Mutating a nanobody against ribosomal protein uS17

The target is small ribosomal subunit protein uS17 from Nitrosopumilus maritimus.

Target sequence: MTRNIGLKVKEPKRECEDKNCPFHGELAIRGKLFDGKVTGSKAKQTITLQKDAPVYFNKFKRYARGKSSIHAHVPGCIDVESGDNVLTAECRPISKSVSYVVVEVRS

Starting nanobody, numbered sequentially rather than by an antibody scheme: EVQLVESGGGLVQPGGSLTLSCAASGFTFSDYSMAWYRQAPGKKRELVAYISTTGFIAYMKSVKGRFTISRDNAKNSVYLQMNSLRAEDTAVYYCAAEDFSDDDSYWGQGTLVTVSS

Backbone model:
Amino acid sequence: MTRNIGLKVKEPKRECEDKNCPFHGELAIRGKLFDGKVTGSKAKQTITLQKDAPVYFNKFKRYARGKSSIHAHVPGCIDVESGDNVLTAECRPISKSVSYVVVEVRS
Amino acid sequence: EVQLVESGGGLVQPGGSLTLSCAASGFTFSDYSMAWYRQAPGKKRELVAYISTTGFIAYMKSVKGRFTISRDNAKNSVYLQMNSLRAEDTAVYYCAAEDFSDDDSYWGQGTLVTVSS
């Protein structure tokens, strides 16, 4: 049974038993979103994604062009490959470095 | 200095429409993902709509089909077209520029939308 996660996204077609799935498990998402391109995987069900974003350098008191990257959990019902564009939503920390979960894959 | 200034709020009847605008200054607008949030009295602030620098758009489920987010990088502005308004849409609406580098976003002061007969 697929939960309503509050966002309008293309829901996964298969079910999973992942406790950290926002659709089939108990994971609640928050309001902050991060969209980006998958650049690799860190571990089982954990991906790294990036987007271009300004980065503030306190030493120089300036913004410079850079990249923001995060690690995100991939629910068991969603397949993700390097190069995919994905939407992630903030959630409680799943691990020390993972506080976002993939909610939709777009091309 | 970063500034986000919302406008366009007001009193409107159920079924009515409003267009919210957010004018940005003090940063390179085209490099930021933008979002609209809202907060009703006594409730948590919630995402309404999100638009990225590449055109990736997301809506909360309850507003999909009624609200449309857009941006105009030439005018440093983001917009929220709100149609078919309901009493449940009554809230203060905030424009945000999403900054992921230090866990904070930039926020405007908000514009009040009241949907009431």

All structures and outcomes here come from comparing computed models, and none is measured.

Round 1 tries S52K in the binder's CDR2, where the serine hydrogen-bonds to target D35. For predicted binding, S52K is strongly detrimental. The variant cannot be placed reliably on the target. Although lysine could in principle pair with aspartate, its long side chain probably does not fit here. The starting design remains the current lead.

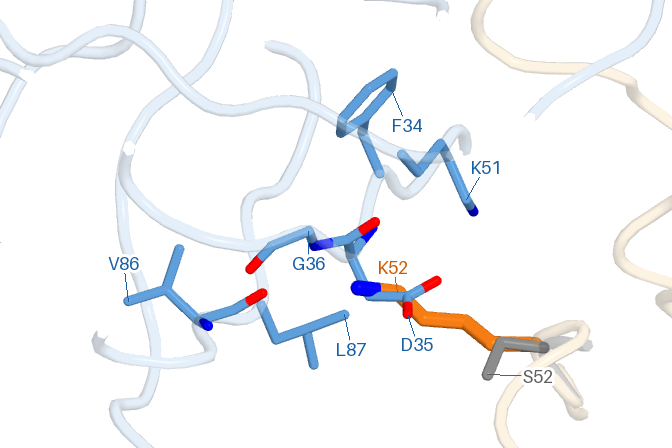
S52K laid onto the earlier pose, with the old side chain gray, the new one orange, and target D35, K51 and L87 among the residues in blue. In every panel, a dashed line is a polar contact in that particular model; the text goes by what most predictions agree on, which may be fewer bonds.

Round 2 tests D103W in CDR3, at an aspartate that only grazes target K32. With D103W, the binder is predicted to hold the target less firmly. The new residue makes a backbone hydrogen bond to target K32, while binder D99 loses its own. The bulky indole may shift the loop, merely trading one bond for another.

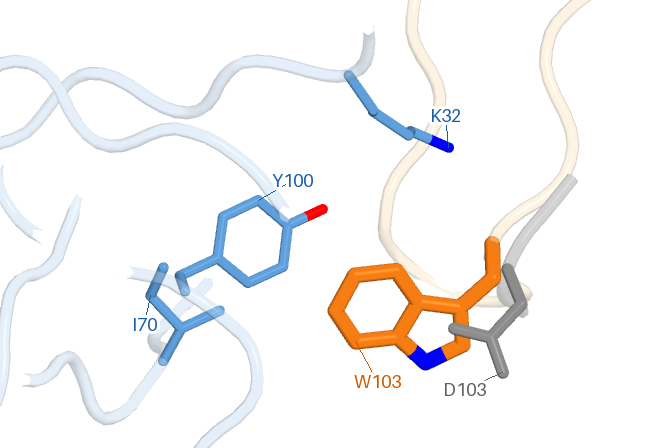
D103W with target K32, I70 and Y100.

Round 3 makes Y50F in CDR2. The tyrosine rests against target L33 and D35 and hydrogen-bonds to target D35 and K51. Applied to the current lead, Y50F yields a much looser binder in the model. No dependable pose emerges. Phenylalanine keeps the ring and lacks only the hydroxyl, which suggests that the hydroxyl's hydrogen bonding helps anchor the interface.

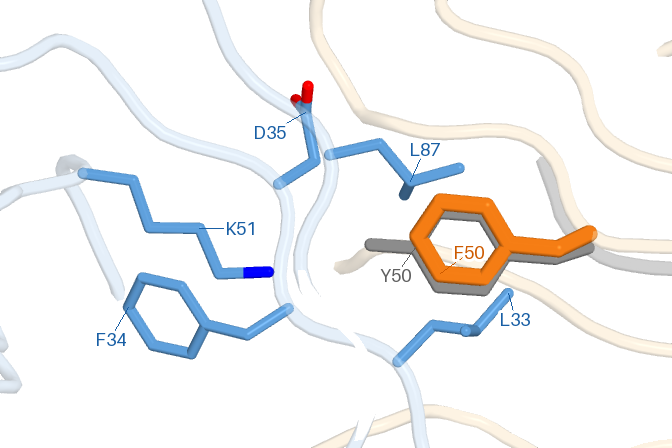
Y50F with target L33, F34, D35, K51 and L87.

Round 4 introduces T53D at a CDR2 threonine with no lasting contact to the target. The mutation is beneficial for predicted binding. The aspartate brushes target K51 and D52, and binder F100 now lies against K51. Binder S52 loses its hydrogen bond to target D35, and binder F56 its contact with target V86. A negative charge near the target lysine may outweigh these losses. T53D is carried forward in the current lead.

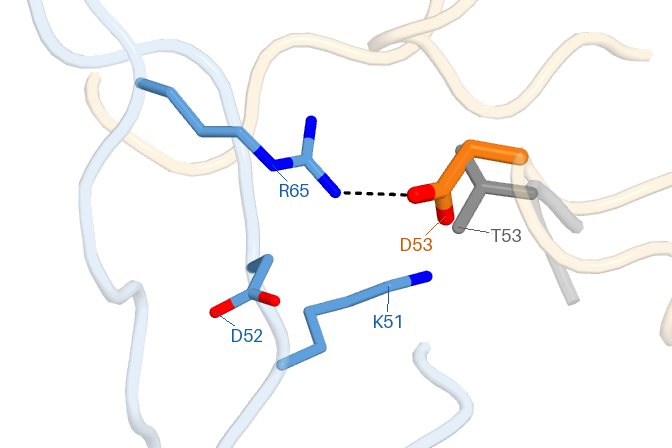
T53D with target K51, D52 and R65.

Round 5 tries Y50R, replacing the tyrosine that contacts target L33, D35 and K51. With Y50R, the binder is expected to hold the target far less firmly. The model finds no convincing placement. Arginine can donate hydrogen bonds, but it probably cannot reproduce the ring's fit, and it would bring positive charge close to target K51.

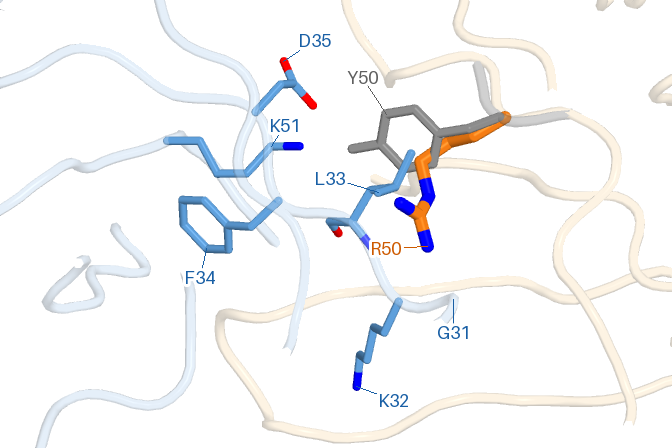
Y50R laid onto the earlier pose, with target G31 through D35 and K51.

Round 6 replaces the same tyrosine with a small, branched residue, Y50V. This yields a much looser predicted binder, again without a trustworthy pose. Valine offers neither the ring that meets target L33 nor the hydroxyl that reaches target D35. Taken together, the substitutions suggest that this site needs a hydroxyl held in place by a rigid ring.

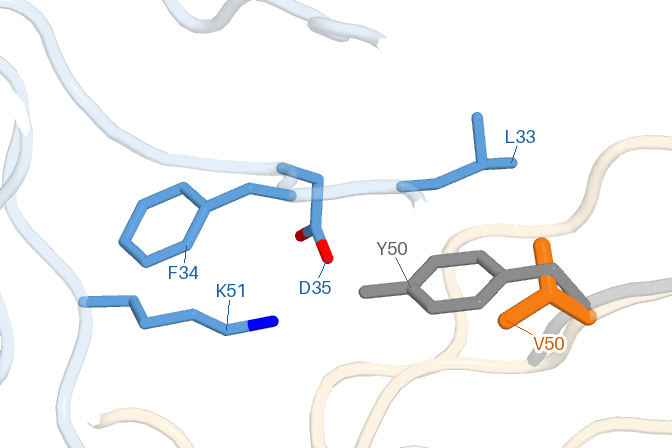
Y50V laid onto the earlier pose, with target L33, F34, D35 and K51.

Round 7 tests S101Y in CDR3, where the serine lightly touches target Y56. For modelled binding, S101Y is detrimental. The tyrosine finds no stable partner, and binder F100 loses its contact with target K32, although binder K61 gains one with target N4. The large ring seems to disturb the loop without contributing packing of its own.

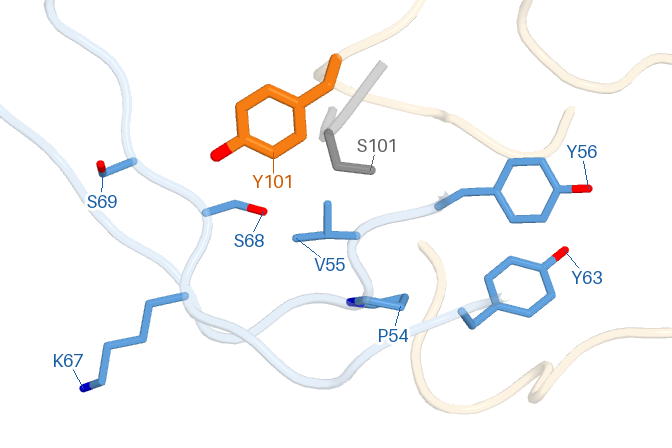
S101Y with nearby target residues, including P54, Y56, Y63 and S68.

Round 8 makes S52L, at a serine that in the current lead only skims target D35 and K51. With S52L, the computed hold on the target is far weaker. The complex has no reliable arrangement. Leucine, like lysine, is much larger than serine, so crowding is a plausible shared cause. A position with faint contacts can still be tightly constrained.

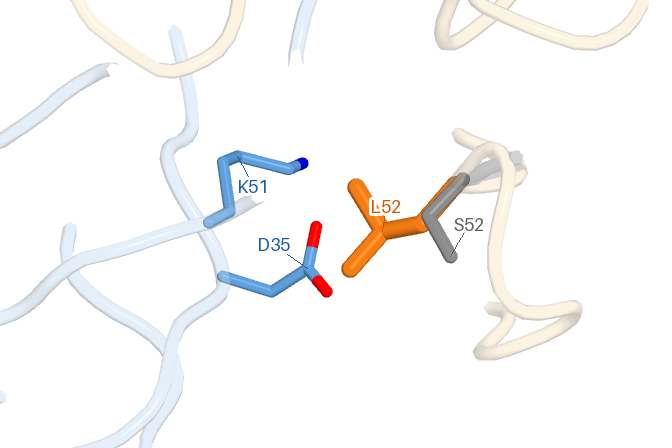
S52L laid onto the earlier pose, with target D35 and K51.

Round 9 tries S101G, removing the side chain that brushes target Y56. Applied to the current lead, it yields a tighter predicted binder. The glycine sits just within reach of target F34 and I70, and binder D53 forms a salt bridge with target K51. Binder Y50 shifts its packing from target D35 to F34 and gains a hydrogen bond to the D35 backbone, while binder S33 and Y50 give up their bonds to target K51. Glycine's small size and backbone freedom may let the whole interface settle differently. S101G joins T53D in the current lead.

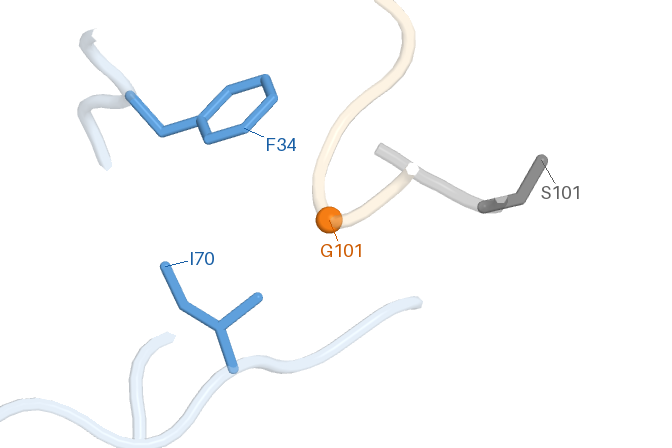
S101G, with the old binder laid onto the new pose beside target F34 and I70.

Round 10 introduces D102Y in CDR3, where the aspartate has a backbone hydrogen bond to target K32. For predicted binding, D102Y is strongly detrimental. The tyrosine makes no persistent contact, binder E98 comes away from target K32, and binder Y50 loses the contacts gained in round 9. Some earlier contacts return, including binder S33 to target K51. The ring probably displaces the loop and partly undoes the rearrangement.

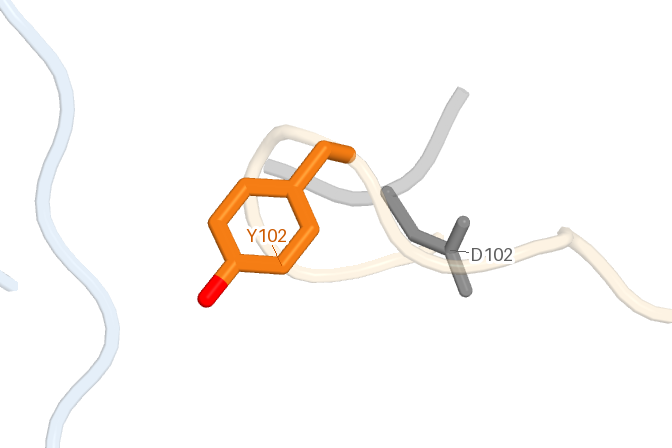
D102Y, with no target residue close enough to be drawn.

Round 11 tests D53Y at the CDR2 aspartate that forms a salt bridge with target K51. With D53Y, the binder is predicted to hold the target about as firmly. The tyrosine lies against target K51 and D52 and hydrogen-bonds to the D52 backbone, while binder D99 takes over the salt bridge. CDR3 gains bonds to the backbone of target G66 and K67, but binder Y50 and E98 lose their packing against target F34. Gains and losses appear to cancel, and the current lead keeps D53.

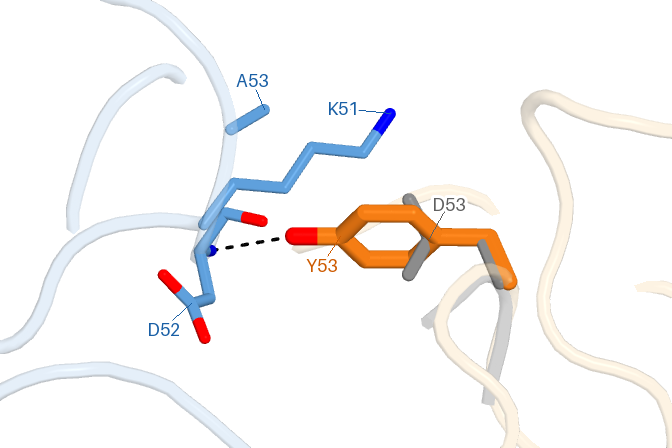
D53Y with target K51, D52 and A53.

Round 12 makes D102S, again at the aspartate with a backbone bond to target K32. The mutation yields a binder about equivalent to the current lead in the model. Serine keeps the bond, suggesting that the path of the backbone matters more here than the negative charge. It is not carried forward.

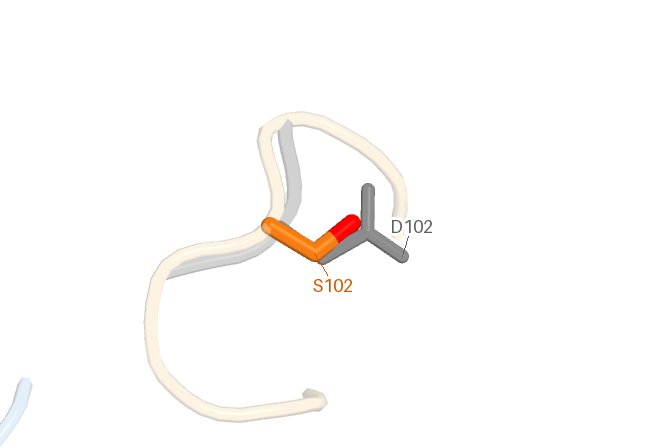
D102S, with no target residue near enough to show.

Round 13 tries D99L in CDR3, where the aspartate makes only glancing contact with target F34. For computed binding, D99L is beneficial. The leucine packs against target P54, with no other contacts gained or lost. A hydrophobic side chain suits the nonpolar proline ring, and removing an unpaired charge may also make it easier to shed water on binding. The current lead becomes T53D+D99L+S101G.

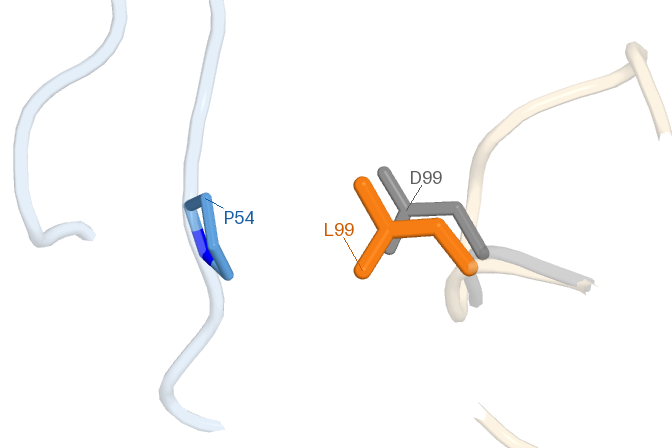
D99L with target P54.

Round 14 tests D102E, lengthening the acidic residue that has a backbone bond to target K32. With D102E, the modelled hold is about as firm as before. The bond persists. Aspartate, serine and glutamate all seem compatible with a loop shape that tyrosine disrupts. The current lead keeps D102.

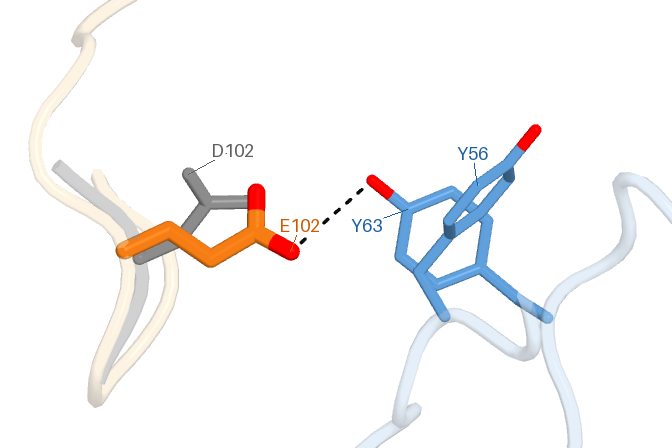
D102E with target Y56 and Y63.

Round 15 introduces S52R at the CDR2 serine, which once more hydrogen-bonds to target D35 in the current lead. This yields a far looser predicted binder. No credible pose is found. Lysine, leucine and arginine now give the same result whether charged or not, which points to a lack of room.

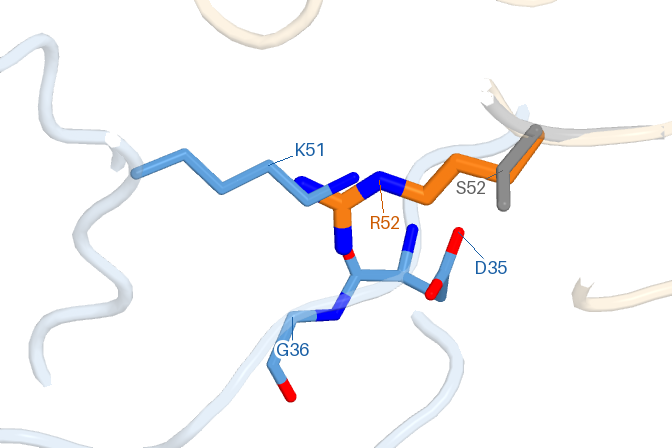
S52R laid onto the earlier pose, with target D35, G36 and K51.

Round 16 makes D103S, at a CDR3 aspartate that by now has a backbone hydrogen bond to target K32. For predicted binding, D103S is neutral. Serine preserves the bond, so the charge appears dispensable, and the earlier penalty for tryptophan more likely reflects bulk. The current lead is unchanged.

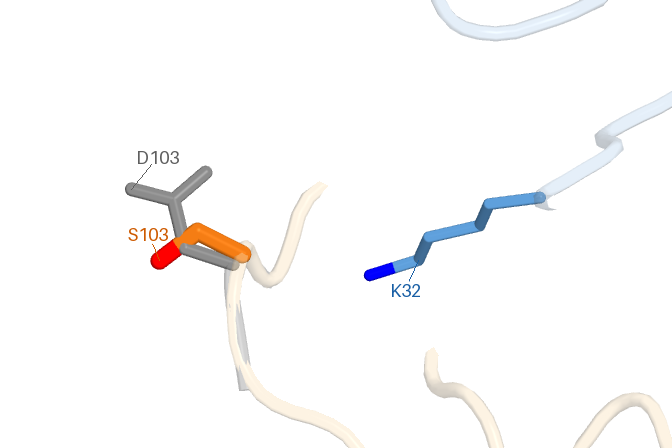
D103S with target K32.

Round 17 tries G101D, where the glycine lightly contacts target F34, S68, S69 and I70. With G101D, the binder is expected to hold the target less firmly. The aspartate presses against target S68, S69 and I70, but binder L99 loses its contact with target P54. Making room for the side chain may pull the loop out of position, and the new charge finds no salt bridge.

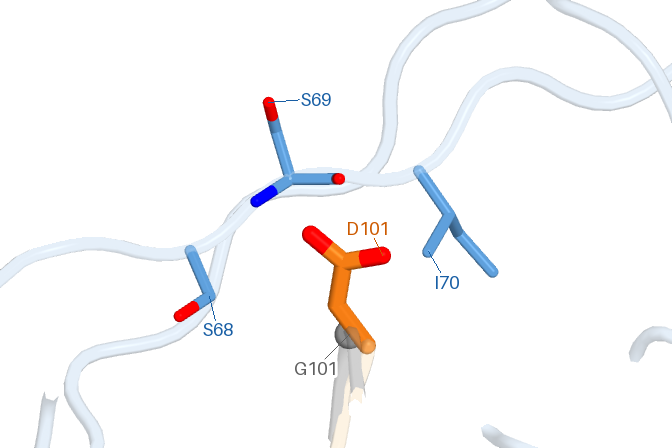
G101D with target S68, S69 and I70.

Round 18 tests G101Y at the same glycine beside target F34 and I70. It yields a much looser binder in the model. The tyrosine has no settled contact, binder Y50 and E98 both come off target F34, and binder K61 loses a hydrogen bond to target N4. Bulk here seems to unseat contacts well beyond CDR3, and glycine stays.

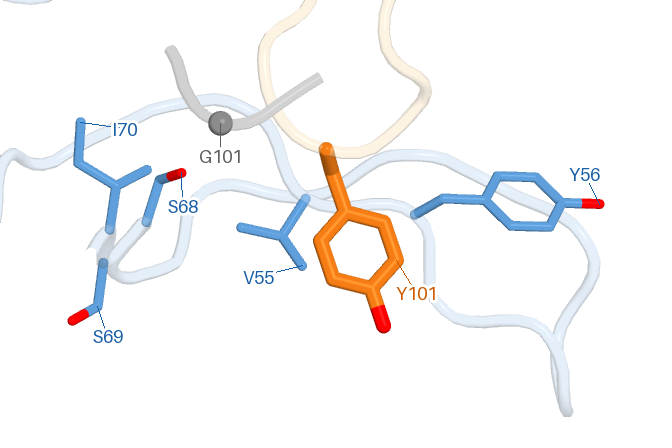
G101Y with target V55, Y56, S68, S69 and I70.

Round 19 introduces E98W in CDR3, where the glutamate lies against target K32 and F34. For predicted binding, E98W is neutral. Tryptophan keeps those contacts, packs against target L33 and hydrogen-bonds to its backbone. Binder Y37, L99 and S105 gain contacts with target G31, Y63 and K32, respectively. However, binder Y50 loses its hold on target F34 and the D35 backbone, and binder K61 no longer packs against target G6. The losses plausibly offset the gains, and E98 stays.

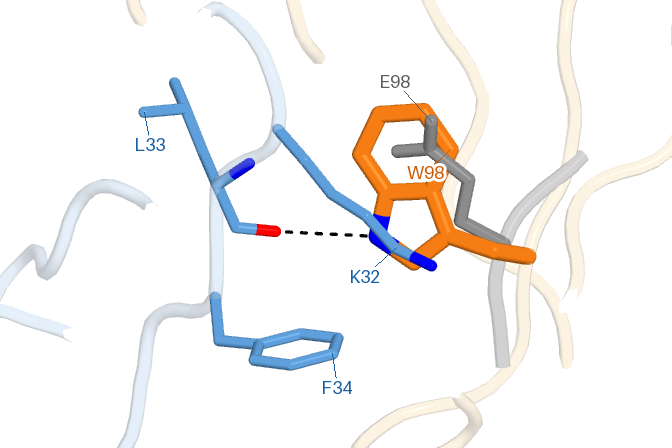
E98W with target K32, L33 and F34.

The best design overall is T53D+D99L+S101G. Its interface is modelled with confidence, and its predicted binding is far better than that of the starting nanobody.

Final sequence: EVQLVESGGGLVQPGGSLTLSCAASGFTFSDYSMAWYRQAPGKKRELVAYISDTGFIAYMKSVKGRFTISRDNAKNSVYLQMNSLRAEDTAVYYCAAELFGDDDSYWGQGTLVTVSS

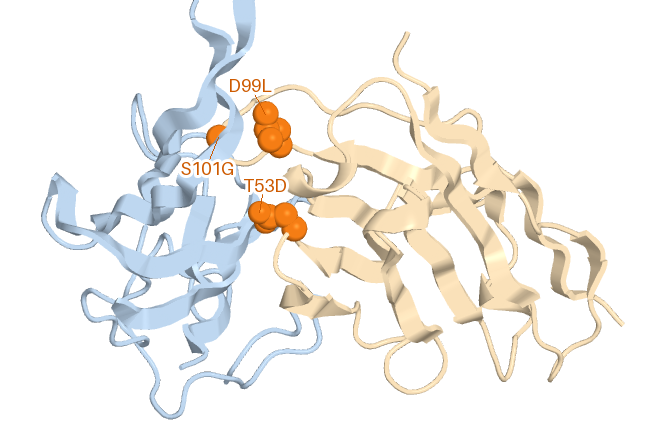
The whole final complex, with the target pale blue, the binder pale orange, and the side chains that differ from the start as orange spheres.

The predictions favor a binder that fits closely around target K32 to D35 and the neighboring K51. In CDR2, they favor tyrosine at 50, with its ring on target L33 and F34 and its hydroxyl at D35, and a small serine at 52 bonding to that same aspartate. Every replacement tried at either position is strongly disfavored. Binder position 53 has more latitude, since aspartate pairing with target K51 and tyrosine lying against it fare about equally.

In CDR3, the predictions favor hydrophobic leucine at 99, facing target P54, and glycine at 101. Binder positions 102 and 103 make backbone bonds to target K32 and accept serine as readily as aspartate, while 98 accepts glutamate or tryptophan.

Other binder residues also carry the modelled interface, though their preferences are untested. Binder F100 nestles among target F34, L49 to K51 and S68 to I70, and binder F56 covers target D35, L87 and R106. In the framework, Y37 and L47 meet target G31, and K61 lies along the target's N-terminal loop, forming a salt bridge with target E11.

The predictions argue against losing the hydroxyl at binder position 50, putting a large side chain at 52, or placing bulky aromatics at 101 to 103. They also give no reward for added contacts that come at the expense of the binder's packing against target F34 or P54.